# A nanobody against a bleomycin resistance protein

The target is a bacterial bleomycin resistance protein.

Target sequence: MRQTVIPQLRVLSAERSLPFYVDGLGFSVDWQHQFEPGFPLFLQITREGQTLFLTEHTGDCEVGGAVYLIVPDVDECHRRFRANGVTPTEAPHDTPWGSREMSVTDPDGNRLRFATDAD

Starting nanobody, numbered sequentially along the chain: EVQLLESGGGLVQPGGSLRLSCAASGRTSRILLIGWFRQAPGKGREFVATIYTFLPATYYGDSVKGRFTISRDNSKNTAYLQMNSLRAEDTAVYYCAAPRIVKGVISGIESYAYWGQGTQVTVSS

Predicted starting complex, target first:
């Protein structure tokens, strides 16, 4: 199965946010672009085949976004995130609709939910 | 991989207008932005304007702000530079350019890897 949608999240500072995404959640930075040094950054990051855009630009999207990421084993994600110092907003739990999910929140209030489907 | 082609240059009187086009071809899905630069005889390349292809951000050089407007038509992979209130000092060869996506930081004029051949704009008093 291949990703066909790339979510974009607004971040206020890539310098502040990247430790959370890279060191905390295990994303890699594919590339980052700015017009000149000191201008807003736009970044592509990927973790285990799932790609997001992060943007410092105004006028495109706003902080407080949410994404739902389907993963093979959310309990493993929890173990790895916890070992990297990330405390979930909600630890792994079962849902009434048949998934097991965990929520984490980035420094700007963007929510990432990681879920393993029962089926 | 990406080819850029300018058109629309020409001779114009001071105070007049011209519209330049920059048509992109090849791997156009990899183009983050299109920028316009110009070079007058005996001078270095000067930044004119830039537009992102995927978000509504534009930037202008100080010497053209308020007189030039950059726009895009992504269905034609084309950026446009509307030049109004032209002055003699706007006389130059105008180039469009785009950066190459590479791993790491992509920033500044050094990141521009794809350049058109240029189109002459002459403002004669």
């Amino acid at each position: 199965m291949r990703q066909t949608v790339i979510p974009q999240l607004r971040v206020l500072s890539a310098e502040r946010s990247l430790p959370f995404y890279v060191d905390g959640l295990g994303f890699s930075v594919d590339w980052q672009h700015q017009f000149e040094p000191g201008f807003p950054l736009f970044l592509q990051i990927t973790r285990e085949g799932q790609t997001l855009f992060l943007t410092e630009h105004t006028g495109d999207c706003e902080v407080g976004g949410a994404v739902y990421l389907i993963v093979p084993d959310v309990d493993e994600c929890h173990r790895r995130f916890r070992a990297n110092g990330v405390t979930p907003t909600e630890a792994p739990h079962d849902t009434p609709w048949g998934s097991r999910e965990m929520s984490v929140t980035d420094p700007d209030g963007n929510r990432l939910r990681f879920a393993t489907d029962a089926d | 991989e990406v080819q850029l082609l300018e058109s629309g240059g020409g001779l114009v009187q001071p105070g007049g207008s011209l519209r330049l086009s920059c048509a992109a071809s090849g791997r156009t899905s990899r183009i983050l932005l299109i920028g316009w630069f110009r070079q007058a005889p005996g001078k270095g390349r000067e930044f004119v304007a830039t537009i992102y292809t995927f978000l509504p951000a534009t930037y202008y050089g100080d010497s053209v702000k308020g007189r030039f407007t950059i726009s895009r038509d992504n269905s034609k992979n084309t950026a446009y530079l509307q030049m109004n209130s032209l002055r003699a000092e706007d006389t130059a060869v105008y180039y469009c350019a785009a950066p190459r996506i590479v791993k790491g930081v992509i920033s500044g004029i050094e990141s521009y890897a794809y350049w058109g051949q240029g189109t002459q704009v002459t403002v004669s008093s």

Structures and effects on binding were computed, and none has been tested by experiment.

## CDR3 and its contacts from Val29 to Phe35

The first mutant introduced P99H and G108H into the starting nanobody, the initial baseline for comparison. In CDR3, Pro99 grazed the target's His33, while Gly108 formed a main-chain hydrogen bond with the backbone of the target's Phe35. With these changes, the predicted association seemed to deteriorate. No reliable pose emerged, and the baseline was kept. Proline restrains a loop and glycine permits unusual backbone angles, so either replacement could have reshaped CDR3.

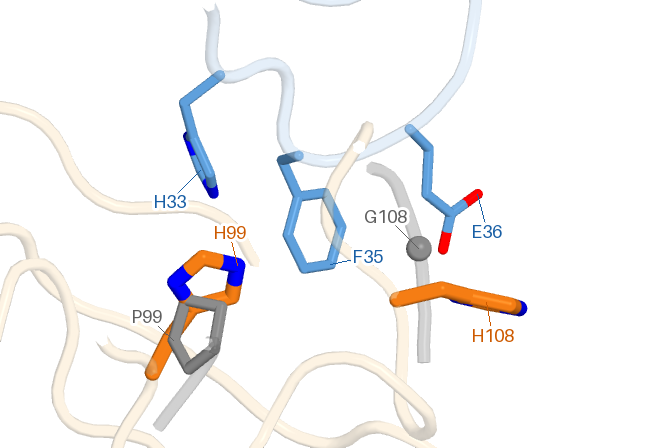
P99H and G108H near the target's His33, Phe35 and Glu36, with old side chains in gray, new ones in orange and target residues in blue. Dashes in these pictures mark polar contacts in a single prediction; the text follows the consensus of the predictions, so the two can differ.

Y52Q and S107I came next. Tyr52, in CDR2, hydrogen-bonded to the target's His33 and lay against both His33 and His57, while Ser107, in CDR3, hydrogen-bonded to the backbone of the target's Gln34. Binding-wise, this variant was predicted to be severely impaired. It could not be placed with confidence and was dropped. An aromatic ring and a serine hydroxyl had gone together, and either loss might have mattered.

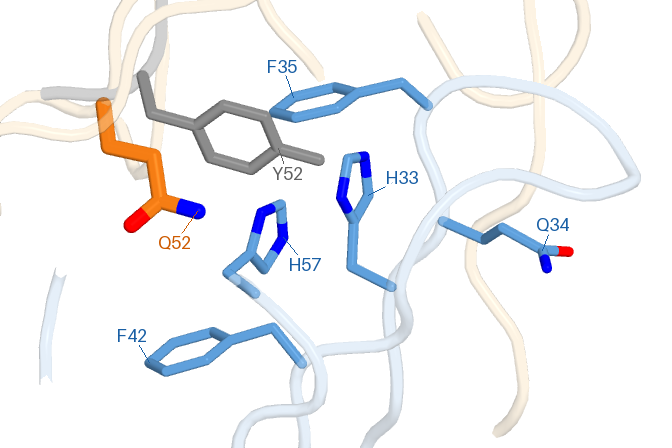
Y52Q with the target's His33, Gln34, Phe35, Phe42 and His57.

S107T changed only the serine bonded to the target's Gln34 backbone. With it applied, modelled binding was roughly maintained. Thr107 hydrogen-bonded to the backbones of Gln34 and Phe35 and rested against Gln34. Keeping a hydroxyl probably preserved the serine's role, but the added contacts brought no clear gain, so Ser107 stayed.

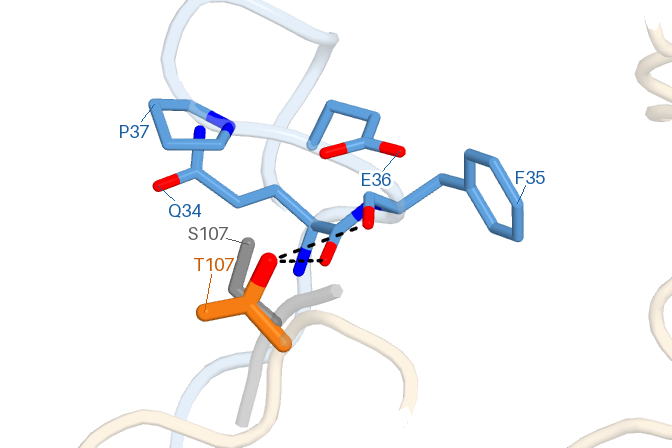
S107T beside the target's Gln34, Phe35, Glu36 and Pro37.

Another CDR3 mutant combined K103L and Y112F. Lys103 only brushed the target's Val29 and Asp30, as Tyr112 did its Phe35. With this pair, the computed association seemed to weaken. The pose was uncertain, and neither change was kept. Such light contacts explain little, although removing a positive charge near Asp30 may have contributed.

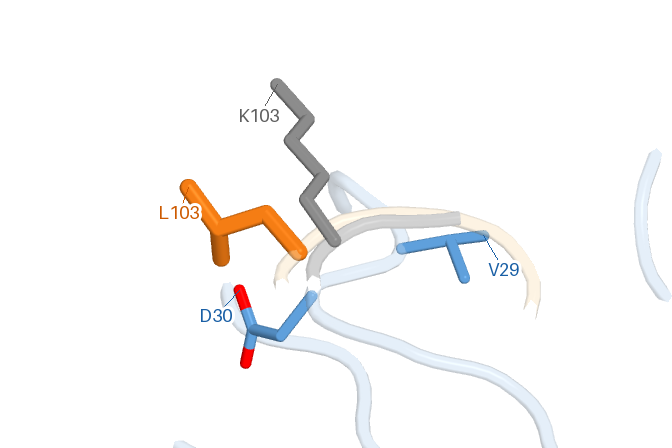
K103L near the target's Val29 and Asp30.

## Around the target's Phe42, His57 and His33

F54R and L55A altered neighbors in CDR2. Phe54 lay against the target's Phe42, and Leu55 against its Phe42, His57 and Asp60. Binding-wise, the variant was predicted to be essentially unchanged. Arg54 leaned on the target's Phe53, while Ala55 still reached His57 and Asp60 but not Phe42. This part of the loop appeared adaptable, though opposing effects could have cancelled. The baseline stood.

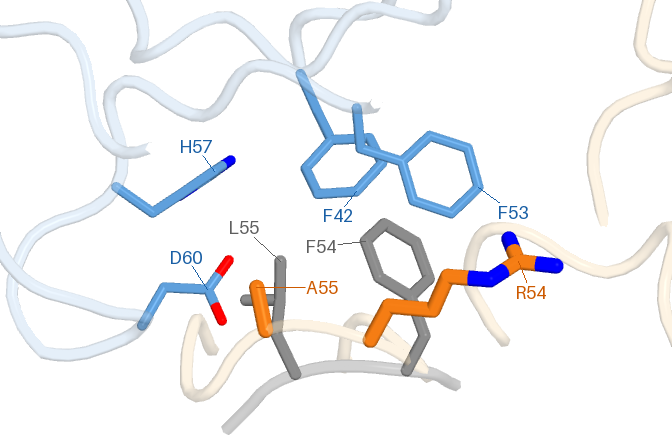
F54R and L55A with the target's Phe42, Phe53, His57 and Asp60.

L33Y replaced a CDR1 leucine that sat against the target's His33. With this change applied, predicted binding was sharply reduced. The model gave no dependable pose, and Leu33 was retained. The site may be fitted to a compact nonpolar side chain, which a long, hydroxyl-tipped ring would imitate poorly.

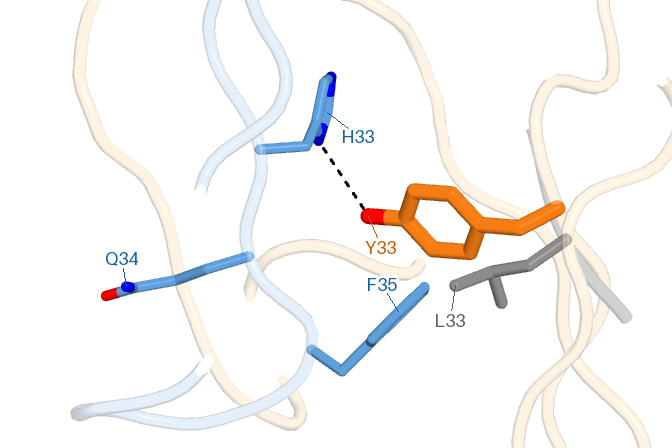
L33Y near the target's His33, Gln34 and Phe35.

F54L was then paired with G108K, changing the ring that touched the target's Phe42 and the glycine bonded to its Phe35 backbone. With these changes, the modelled association seemed to deteriorate greatly. The mutant lacked a convincing pose and was discarded. Position 54 had accepted arginine alongside L55A, so suspicion fell more on losing the glycine, although this pair could not settle the matter.

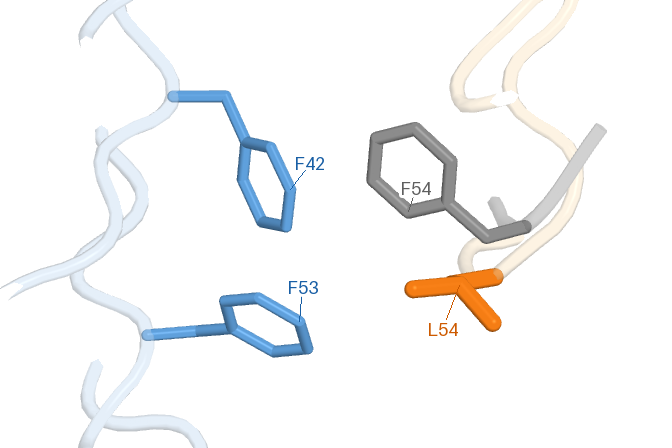
F54L with the target's Phe42 and Phe53.

The next mutant carried L55I and A57S in CDR2. Leu55 contacted the target's Phe42, His57 and Asp60, whereas the binder's Ala57 scarcely reached the target's His57. Binding-wise, this variant was predicted to be improved, and it became the baseline. Ile55 kept the leucine's partners, Ser57 hydrogen-bonded to His57 and settled against it, and the binder's Tyr52 now also touched Phe42. A small hydroxyl suits a histidine ring, which can donate or accept a hydrogen bond, but the branched isoleucine may also have helped to seat the loop.

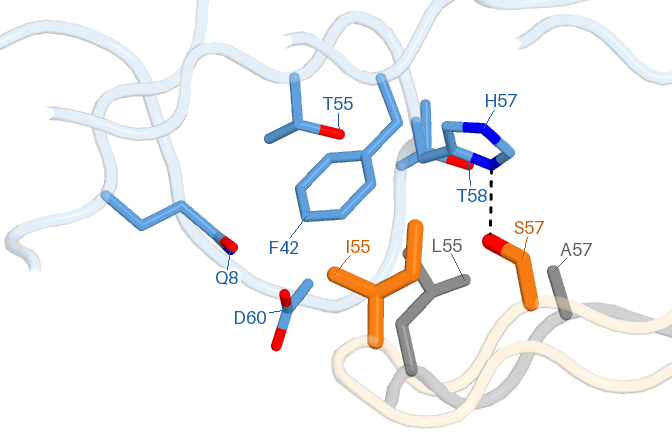
L55I and A57S among the target's Gln8, Phe42, Thr55, His57, Thr58 and Asp60.

I55E and I106N were tried on this new baseline. Ile55 lay against the target's Phe42, His57 and Asp60. In CDR3, Ile106 paired its backbone with those of the target's Gln32 and Gln34 and contacted Trp31 and His33. With both changes applied, computed binding was reduced, so neither was adopted. Glu55 kept its neighbors and hydrogen-bonded to the target's Thr55, but brought a negative charge close to Asp60. Asn106 preserved the backbone pairing and His33 contact and added a hydrogen bond to the Gln32 backbone, but lost Trp31. Charge repulsion, poorer nonpolar contact or both may have outweighed the new bonds.

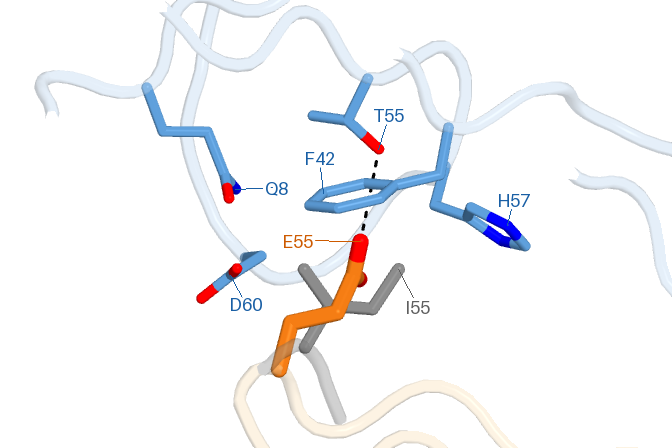
I55E with the target's Gln8, Phe42, Thr55, His57 and Asp60.

Y52L changed only the tyrosine that hydrogen-bonded to the target's His33 and touched His33, Phe42 and His57. With leucine there, the predicted association seemed to deteriorate drastically. No trustworthy pose remained, and Tyr52 stayed. Leucine has neither a hydroxyl nor a flat ring, so nonpolar character alone was apparently insufficient among these aromatic neighbors.

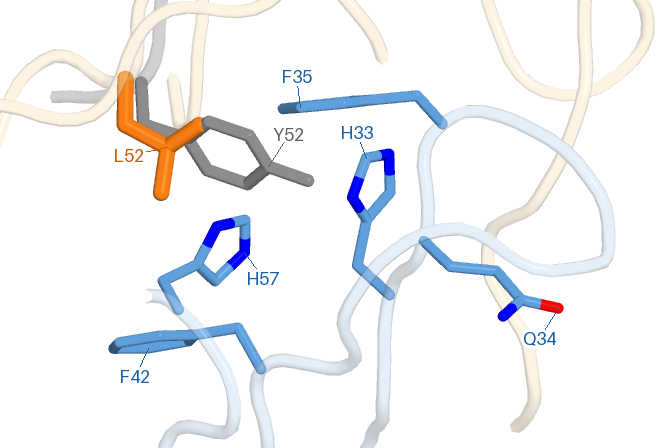
Y52L amid the target's His33, Gln34, Phe35, Phe42 and His57.

F54G and G108P followed. Phe54 now rested on the target's Phe42 and Phe53, and Gly108 still bonded to its Phe35 backbone. Binding-wise, the variant was predicted to be badly impaired. Its placement was unreliable, and it was set aside. Proline lacks a backbone NH and restricts the chain, which could disrupt the bond to Phe35, while glycine at 54 removes all side-chain contact. Their effects could not be separated.

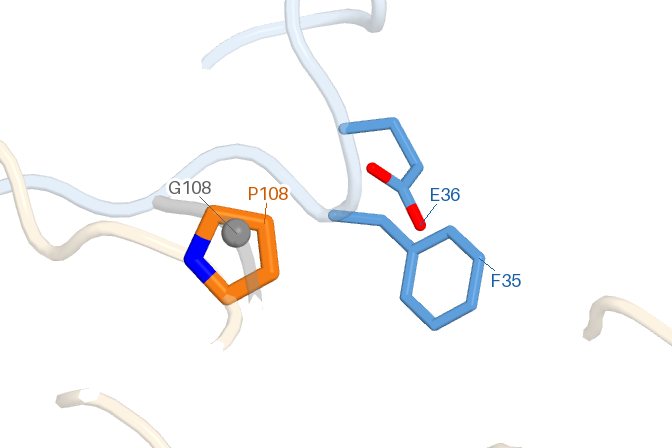
G108P near the target's Phe35 and Glu36.

## CDR1 and the target's Trp31 to Phe35

One mutant joined L32I in CDR1 with I109V in CDR3. Leu32 touched the target's Trp31, His33 and Phe42, while Ile109 had no persistent contact with the target. With these changes applied, predicted binding was enhanced, and both entered the baseline. Ile32 kept Trp31 and His33 but no longer reached Phe42, and Val109 also made no lasting contact. The contacts did not explain the gain, which may have come from a subtle adjustment of either loop.

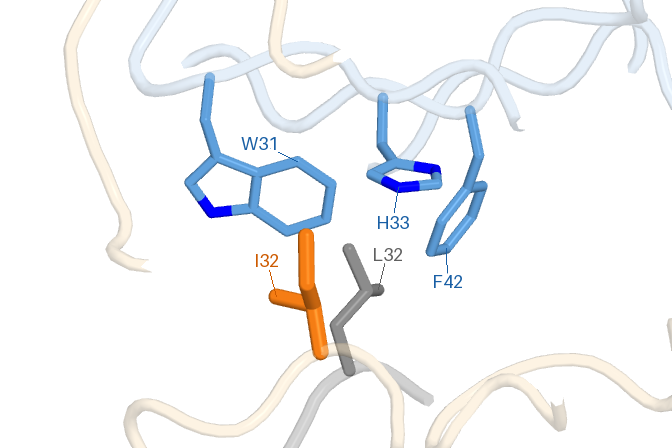
L32I with the target's Trp31, His33 and Phe42.

I32L then restored the leucine, together with S107A. Ile32 contacted the target's Trp31 and His33, and in this baseline Ser107 only skimmed the target from Gln34 to Pro37. With this pair, the modelled association seemed to weaken greatly. No pose was well supported, and the baseline was kept. Earlier baselines had accommodated Leu32, which made the missing hydroxyl at 107 a plausible cause, though the serine's light contacts here left that uncertain.

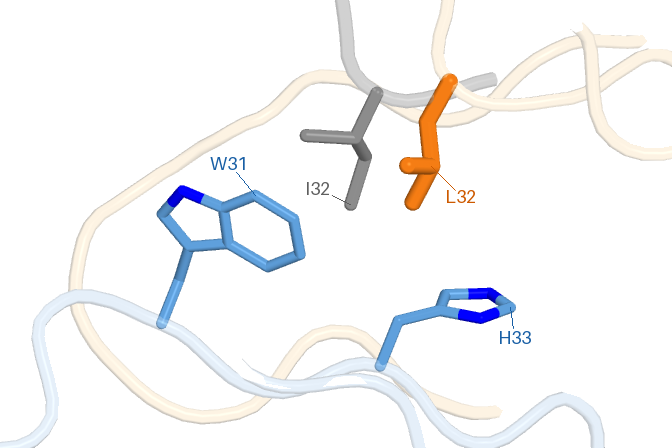
I32L beside the target's Trp31 and His33.

L33H returned to the binder leucine that lay against the target's His33. Binding-wise, this variant was predicted to be heavily impaired, and it was not kept. The new histidine still touched the target's His33, so a lost partner was not the explanation. As with tyrosine, a flat ring bearing polar atoms may have fitted poorly in the space that leucine filled.

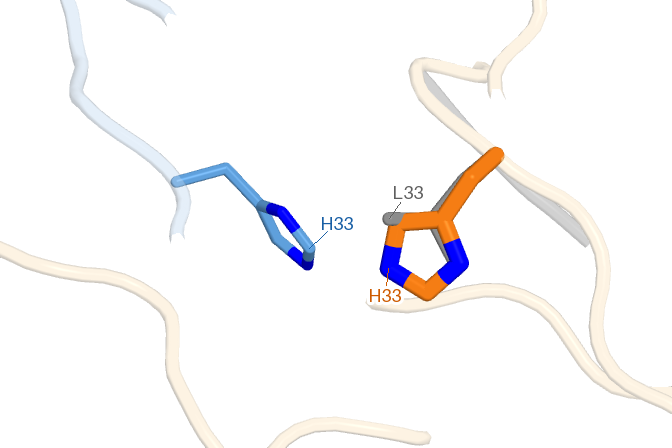
L33H in the binder next to the target's His33.

L33K was next combined with Y52F. Leu33 and Tyr52 both contacted the target's His33, and the tyrosine also hydrogen-bonded to it and touched Phe42 and His57. With the pair applied, computed binding was greatly reduced. The complex had no credible pose, and both original residues stayed. Lysine put a charge in a nonpolar position, and phenylalanine lacked the hydroxyl. Since other changes at 33 had been costly alone, this mutant could not show whether the ring at 52 would suffice.

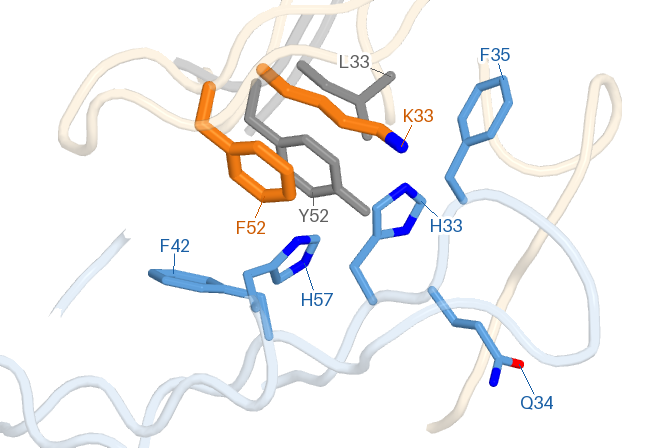
L33K and Y52F with the target's His33, Gln34, Phe35, Phe42 and His57.

Y59I and I106L spanned CDR2 and CDR3. Tyr59 lay against the target's Phe35, Phe39 and His57, while Ile106 touched His33 and paired its backbone with Gln32 and Gln34. With these changes, the predicted association seemed to deteriorate sharply, and the baseline stood. Leu106 reproduced the isoleucine's contacts. Ile59 kept both phenylalanines but lost His57, and the binder's Thr50 lost Phe35. A broad ring at 59 may cover this aromatic patch better, although isoleucine at 106 could also matter, since its branching favors an extended backbone.

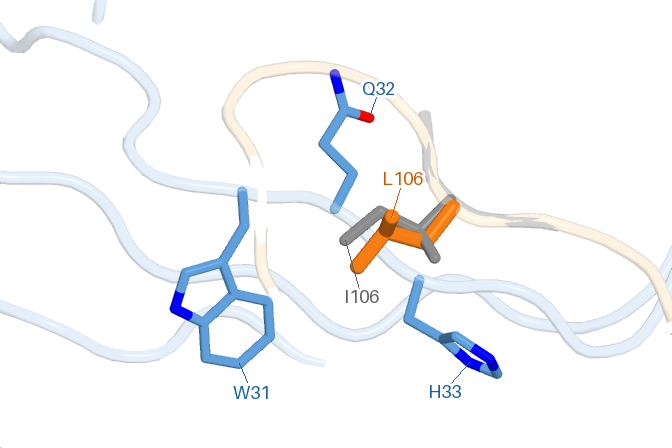
I106L along the target's Trp31, Gln32 and His33.

## CDR2 and the target's Asp60

I55K put a positive charge in place of the isoleucine that touched the target's Phe42, His57 and Asp60. Binding-wise, the variant was predicted to be impaired, so Ile55 stayed. Lys55 formed a salt bridge with Asp60 and kept Phe42, but lost His57. Elsewhere, the binder's Tyr52 exchanged the target's Phe42 and His57 for Phe35, and framework Phe47 lost Phe35. The binder's Phe54 and Tyr59 gained the target's Trp31 and Glu36, respectively. The salt bridge apparently did not repay this rearrangement. Together with the glutamate and alanine mutants, this suggested that a compact, uncharged side chain suited position 55.

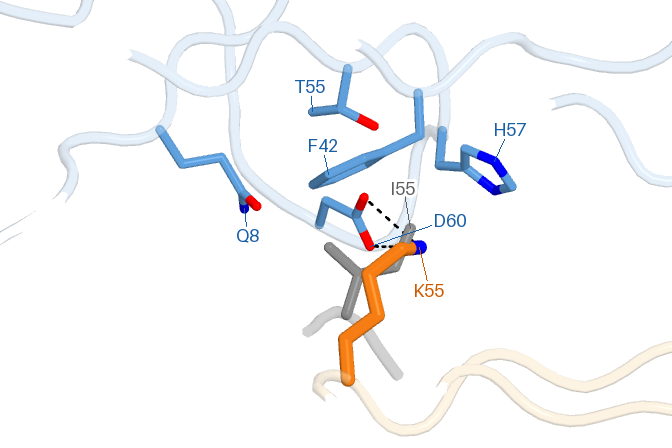
I55K with the target's Gln8, Phe42, Thr55, His57 and Asp60.

P56S replaced the CDR2 proline that rested against the target's Asp60. With it applied, predicted binding was enhanced, and the mutant became the baseline. Ser56 hydrogen-bonded to Asp60 through both its backbone and its side chain. Unlike proline, serine offers a backbone NH and a hydroxyl, donors that probably suited the aspartate well.

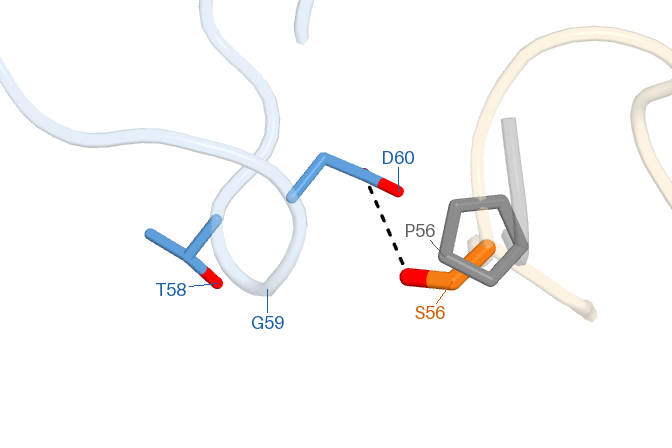
P56S near the target's Thr58, Gly59 and Asp60.

## The interface as a whole

The best design carried L32I, L55I, P56S, A57S and I109V. Its modelled interface was confident, and it was predicted to bind far better than the starting nanobody.

Final sequence: EVQLLESGGGLVQPGGSLRLSCAASGRTSRIILIGWFRQAPGKGREFVATIYTFISSTYYGDSVKGRFTISRDNSKNTAYLQMNSLRAEDTAVYYCAAPRIVKGVISGVESYAYWGQGTQVTVSS

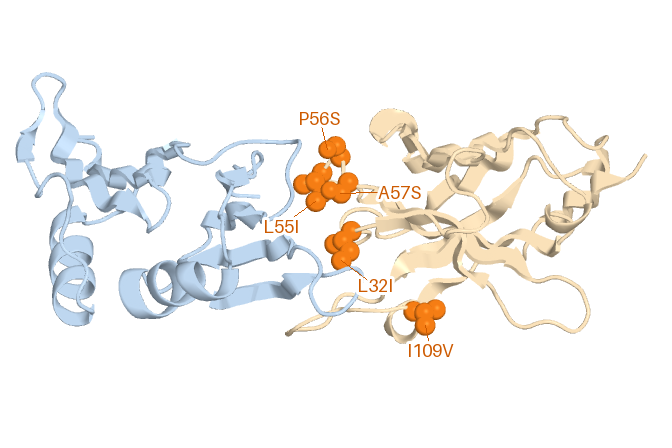
The final complex, with the target in pale blue, the binder in pale orange and side chains that differ from the start as orange spheres.

The predictions favor a binder that pairs its CDR3 backbone with the target's Gln32, Gln34 and Phe35, here through Gly104, Ile106 and Gly108. A small hydroxyl-bearing residue, serine or threonine, suits position 107. Glycine is the prudent choice at 108, although it was only ever replaced alongside other changes.

Around the target's Trp31 and His33, they favor aliphatic side chains such as Ile32, Leu33 and Ile101, with Tyr52 supplying both a ring and a hydrogen bond to His33. Leu33 and Tyr52 have the clearest support, since replacing either alone was very costly in the models. The target's Phe35 is covered by the binder's Phe47, Thr50 and Tyr59, while position 54 appears more adaptable.

Near the target's His57 and Asp60, the predictions favor a compact nonpolar residue at 55, followed by serines whose hydrogen bonds reach Asp60 from 56 and His57 from 57. They argue against charge at 55, rings or polar groups at 33, and giving up the tyrosine at 52. A new hydrogen bond or salt bridge is expected to help most when the surrounding contacts survive.